Target, dihydrofolate reductase from Spiroplasma: MIKLIWAQTKSGIIGKDNKLPWKISQEMAFFKAMTINKAILMGRKTFEAIGSKALPDRQNFVLSSQNTSNSDNLEWIKDVNELIQKYKNNNKEDLMVIGGSQVYKLLFPFADELIVSIIKKDYDGDTKFPDLSFSDFRVYSEEEYDDFIVKKYERIF

Starting minibinder: EDLSSMSLEEKYSYAKDMMEDLYNKNKDKLSDSEKEEYESYFEKLEDMKKKGASPEELVDLMWDFSDKLEEDTNEEIYEFYIFVMKLLL

All structures and effects on binding were predicted by computation, and none was measured experimentally.

Predicted engagement of the target by the Leu89→Ser mutant waned sharply. Leu89, the binder's C-terminal residue, had rested against target Phe31 and Leu55, with a backbone hydrogen bond to target Arg58. The mutant could not be placed reliably, probably because a small polar serine left this hydrophobic patch uncovered. The starting sequence remained the working design.

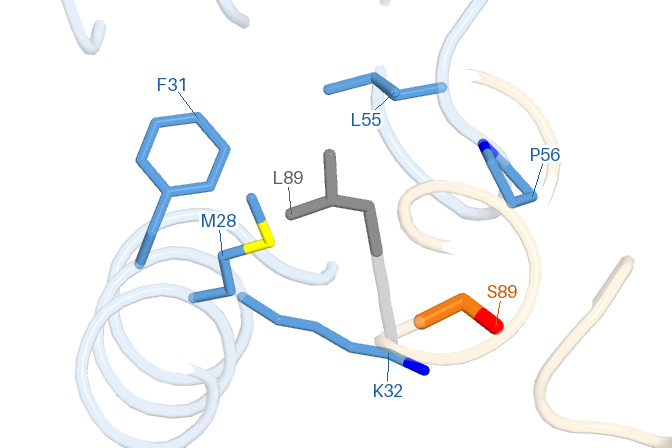
Leu89→Ser overlaid on the earlier pose near target Phe31 and Leu55, with the old side chain gray, the new one orange and target residues blue. The close-ups each come from a single predicted structure, whose polar contacts are dashed; the discussion ignores those that don't recur across predictions.

Carrying Tyr81→Arg, the binder was predicted to attach far less firmly. Tyr81, in its fourth helix, had lain against target Lys19 and Lys23, whereas the mutant had no dependable binding position. An aromatic ring can cover the aliphatic stems of lysines, while arginine presumably brought a repelling charge. The replacement was dropped.

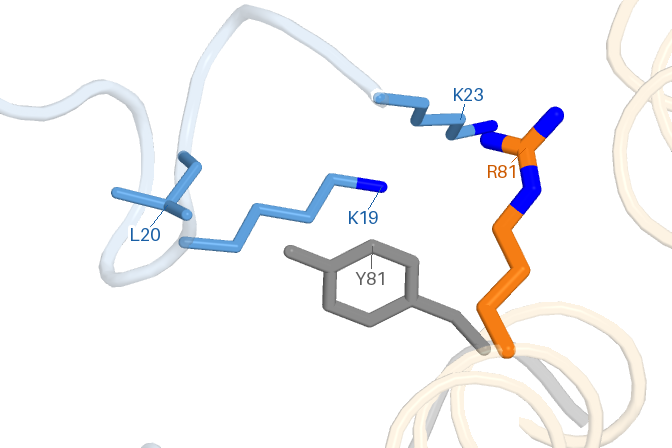
Tyr81→Arg overlaid on the earlier pose, with target Lys19, Leu20 and Lys23.

The binder was next altered by Lys86→Gln, and its modelled grip tightened. Lys86, also in the fourth helix, had sat close to the like charge of target Lys53. Glutamine removed that pairing and hydrogen-bonded to the backbone of target Ile50, and either effect may have helped. This mutant became the working design.

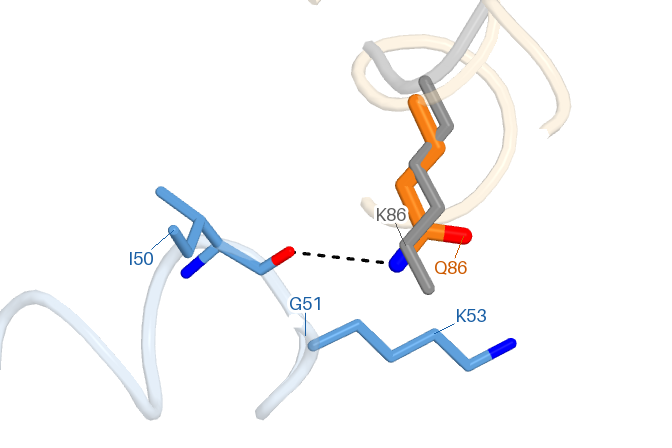
Lys86→Gln with target Ile50, Gly51 and Lys53.

Val59→Arg greatly worsened computed binding and was discarded. Valine, in the binder's third helix, had only grazed target Ser25, and no trustworthy complex emerged with arginine. So light a contact explained little, although a long, charged side chain may not have fitted the space.

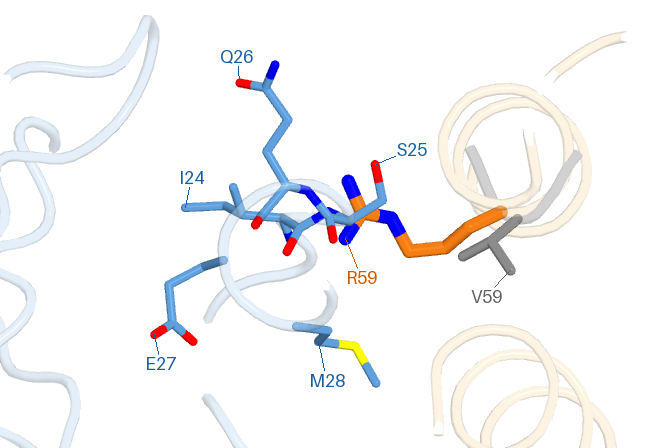
Val59→Arg overlaid on the earlier pose, with target Ser25 and Met28.

With Asp2→Tyr, Trp63→Phe, Tyr78→Asn and Tyr81→Phe together, predicted engagement declined. In the working design, Asp2 touched target Pro56, Trp63 spanned target Lys23, Ile24, Ser25 and Met28, and both tyrosines met target Lys19, with Tyr81 also reaching Lys23. The mutant's placement was uncertain. Shrinking the broad tryptophan ring was a plausible cause, but no replacement was isolated, and the set was not kept.

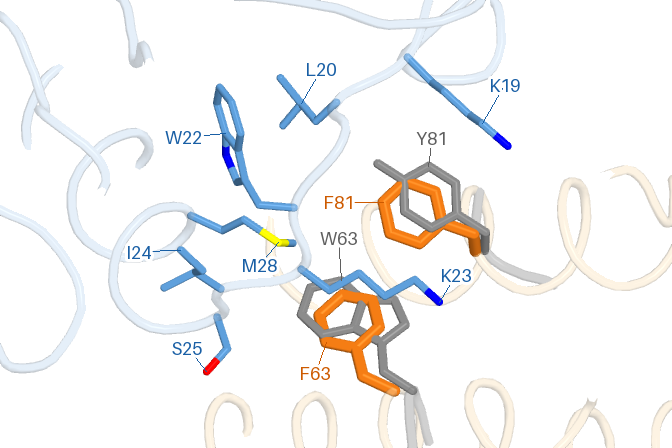
Trp63→Phe and Tyr81→Phe with target Lys19, Lys23, Ile24, Ser25 and Met28.

Bearing Asp72→Glu, Tyr78→Phe, Tyr81→Ile and Ile82→Thr, the binder was expected to hold much less firmly. Its Asp72 had only brushed target Lys19, and its Ile82 had skimmed target Ala49, Ile50 and Gly51. The tyrosines had made the more substantial contacts, so losing the ring at position 81 may have mattered. With no reliable complex and several simultaneous changes, the cause stayed open, and the working design stood.

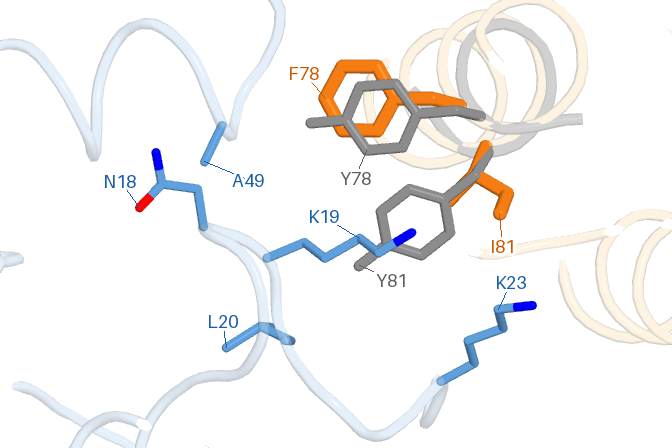
Tyr81→Ile and Tyr78→Phe with target Lys19, Leu20 and Lys23.

Leu89→Lys was then introduced, and the predicted grip loosened greatly. In the working design, this leucine nestled against target Met28, Phe31 and Leu55. Lysine, like serine, gave no credible docking and was rejected. Since a short polar residue and a long charged one both fared badly, the site appeared to need a hydrophobic side chain.

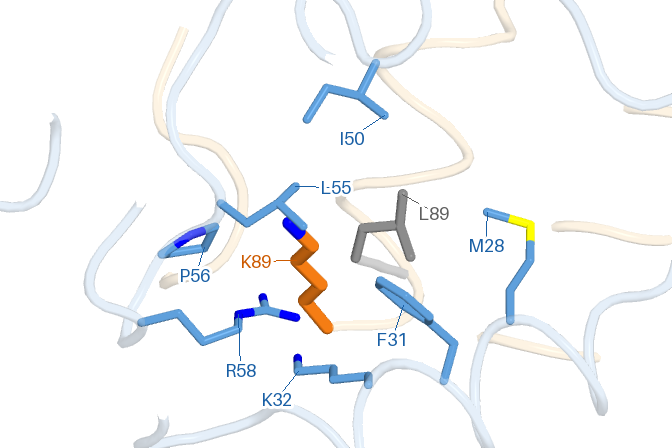
Leu89→Lys overlaid on the earlier pose, with target Met28, Phe31, Leu55 and Arg58.

Glu56→Ala combined with Tyr78→Asp worsened modelled binding. Binder Glu56 had lain against target Ser25 and Ala29 and formed a backbone hydrogen bond to Ser25, while Tyr78 had contacted target Lys19. The mutant's position was unresolved. Both replacements shortened a contacting side chain, which may have cost packing, and neither was retained.

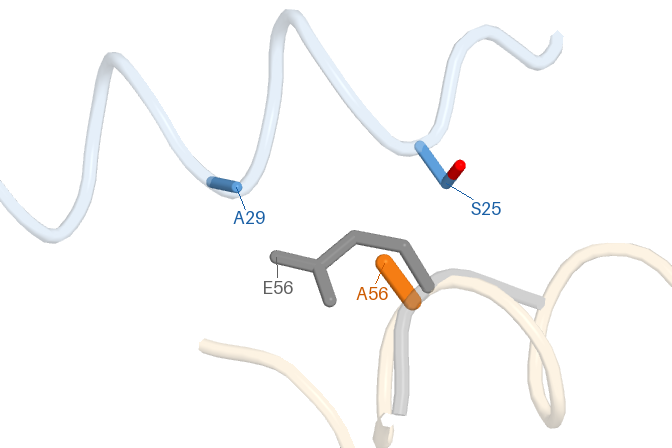
Glu56→Ala with target Ser25 and Ala29.

Computed engagement by the mutant with Asp2→Tyr, Glu56→Leu, Tyr78→Asn and Leu88→Tyr intensified. Near the end of the binder's fourth helix, Leu88 had touched target Ser25 and Met28. Tyr88 instead lay across target Met28, Ala29 and Lys32, with a backbone hydrogen bond to Lys32. Leu56 kept the packing on target Ser25 and Ala29 but lost the hydrogen bond. Tyr2 still touched target Pro56, and Asn78 scarcely reached target Lys19. Elsewhere, binder Val59 came to rest on target Met28, and binder Ser66 hydrogen-bonded to target Lys23.

Better nonpolar coverage of the target helix bearing Met28 was a likely benefit, though no single replacement could be credited. Asp2→Tyr and Tyr78→Asn had also appeared in an earlier, poorer mutant, so their presence did not guarantee a gain. All four entered the working design.

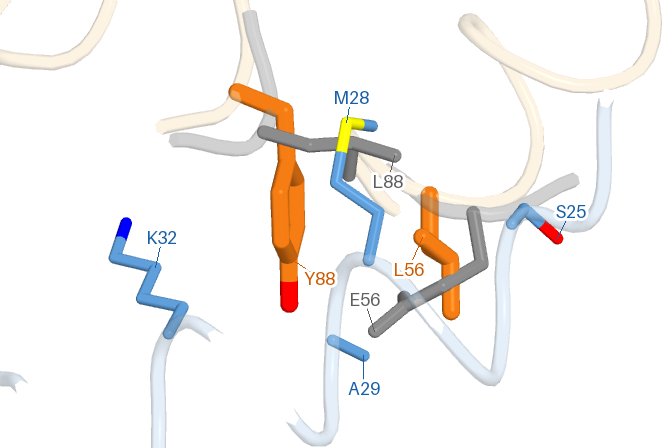
Leu88→Tyr and Glu56→Leu with target Ser25, Met28, Ala29 and Lys32.

Carrying Tyr2→Phe and Tyr88→Leu, the binder was predicted to attach less firmly. Phe2 kept target Pro56 and added contact with target Lys53. Leu88 retained the backbone hydrogen bond but returned to target Ser25 and Met28, giving up packing on Ala29 and Lys32. The recently gained contacts of binder Val59 and Ser66 also vanished. This pointed toward position 88 without excluding position 2, and both tyrosines stayed.

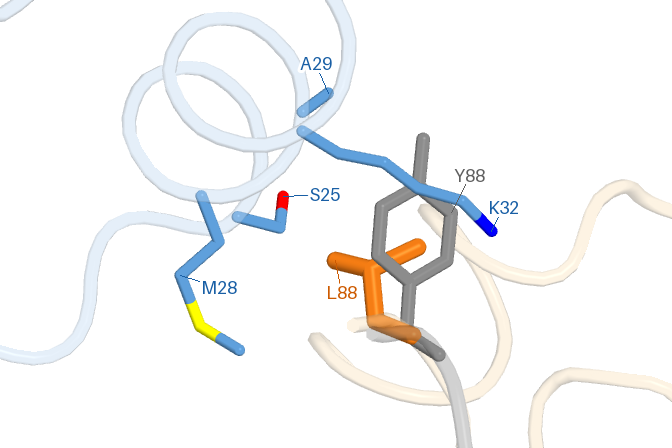
Tyr88→Leu with target Ser25, Met28, Ala29 and Lys32.

The binder was altered by Tyr88→Arg alone, which loosened its computed grip severely. No convincing complex was obtained. Arginine probably covered target Met28 and Ala29 less well than the ring had, while placing positive charge beside target Lys32. Tyrosine was retained.

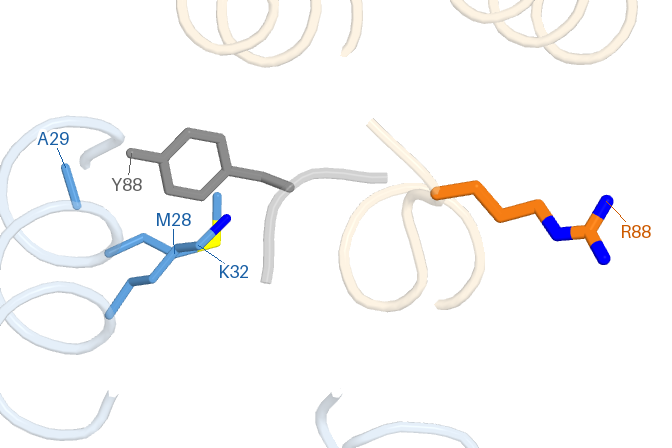
Tyr88→Arg overlaid on the earlier pose, with target Met28, Ala29 and Lys32.

Ser5→Lys together with Ser7→Pro improved predicted binding. In the binder's N-terminal loop, Ser5 had made only glancing contact with target Pro56. Lys5 packed against that proline and formed a salt bridge with target Asp57. Position 7 made no lasting target contact before or after. The lysine offered the more direct explanation, although proline might have stiffened the loop, and both were carried forward.

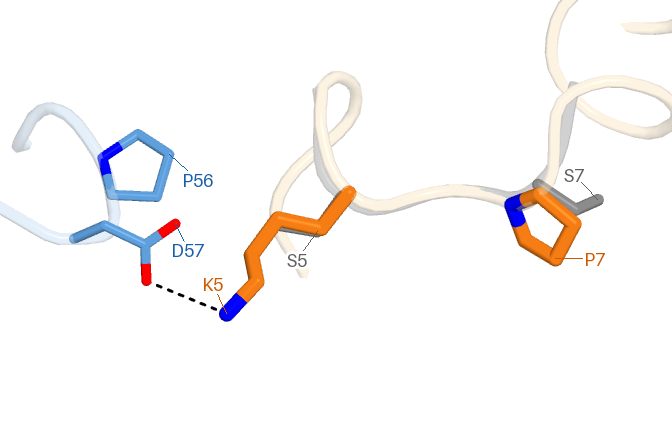
Ser5→Lys and Ser7→Pro with target Pro56 and Asp57.

Modelled engagement by the Tyr88→Ile mutant waned. Isoleucine preserved the contact with target Met28 and the backbone hydrogen bond to Lys32, but no longer packed on Ala29 or Lys32. Binder Val59 lost target Met28, while binder Ile82 gained contact with target Gly51. This single replacement suggested that hydrophobicity alone was insufficient and that the ring's reach mattered. It was not adopted.

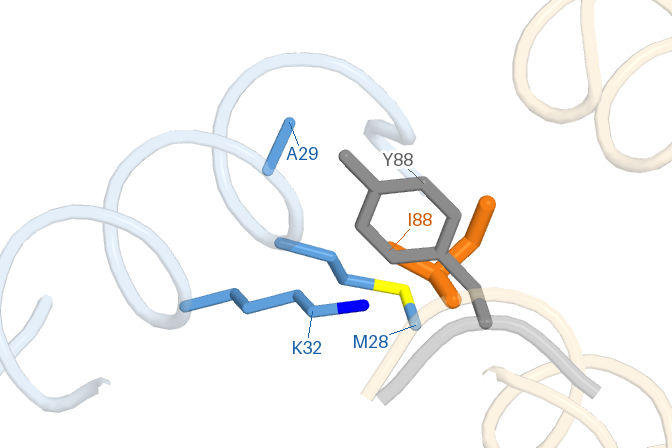
Tyr88→Ile with target Met28, Ala29 and Lys32.

With Ser4→Arg and Tyr88→Pro, the binder was expected to attach far less firmly. Ser4 had been only marginally in touch with target Pro56, and the mutant could not be positioned with confidence. Proline removed the ring that covered target Met28, Ala29 and Lys32 and may have distorted the end of the binder's helix, but the arginine could also have contributed. Both were discarded.

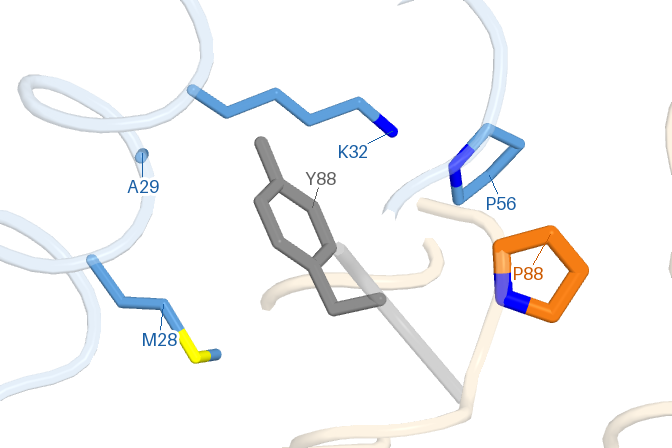
Tyr88→Pro overlaid on the earlier pose, with target Met28, Ala29, Lys32 and Pro56.

Tyr38→Met was introduced into the binder's second helix, and the predicted grip tightened. Neither residue made a persistent contact with the target, so the contacts did not explain the gain. An indirect effect on the binder's fold was possible, and the replacement was kept.

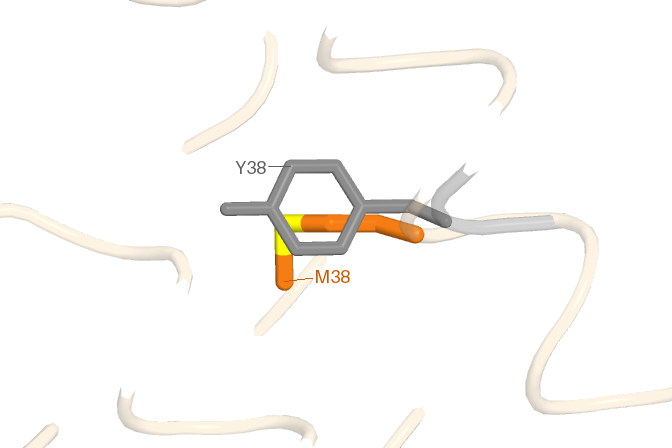
Tyr38→Met, with no target residue near enough to be drawn.

This last mutant was the best overall, with a confidently modelled interface and far better predicted binding than the start. It carried Asp2→Tyr, Ser5→Lys, Ser7→Pro, Tyr38→Met, Glu56→Leu, Tyr78→Asn, Lys86→Gln and Leu88→Tyr.

Final sequence: EYLSKMPLEEKYSYAKDMMEDLYNKNKDKLSDSEKEEMESYFEKLEDMKKKGASPLELVDLMWDFSDKLEEDTNEEINEFYIFVMQLYL

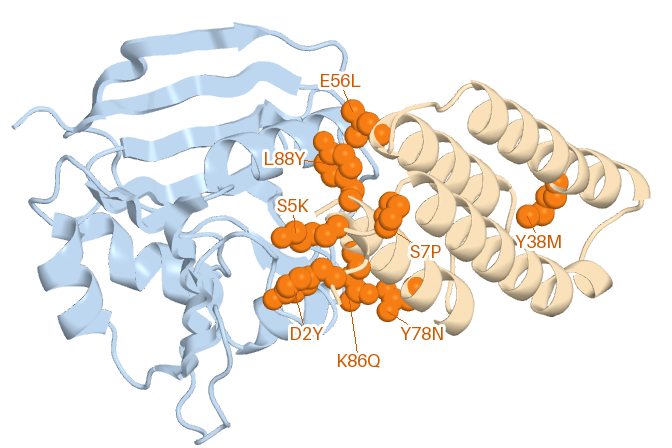
The whole final complex, with the target pale blue, the binder pale orange and side chains that differ from the start as orange spheres.

The predictions favored a binder that covered target Met28 and its surroundings with nonpolar and aromatic side chains. The clearest preferences were hydrophobic Leu89 against target Phe31 and Leu55, and aromatic Tyr88 across target Ala29 and Lys32. Binder Leu56, Val59, Trp63 and Met85 completed this surface, and Tyr81 lay along target Lys23.

Around it, the favored design placed complementary polar groups: binder Asp60 at target Ser25, Ser66 and Asp67 at target Lys23, Gln86 at the backbone of target Ile50, and Lys5 at target Asp57. Binder Tyr2 rested on target Pro56 and hydrogen-bonded to target Asn73. Of these, only Gln86 was tested alone. The predictions disfavored serine or lysine at binder position 89, smaller aliphatic residues at 88, arginine at 59, and positive charge at 81, 86 or 88, where the target presented lysines of its own.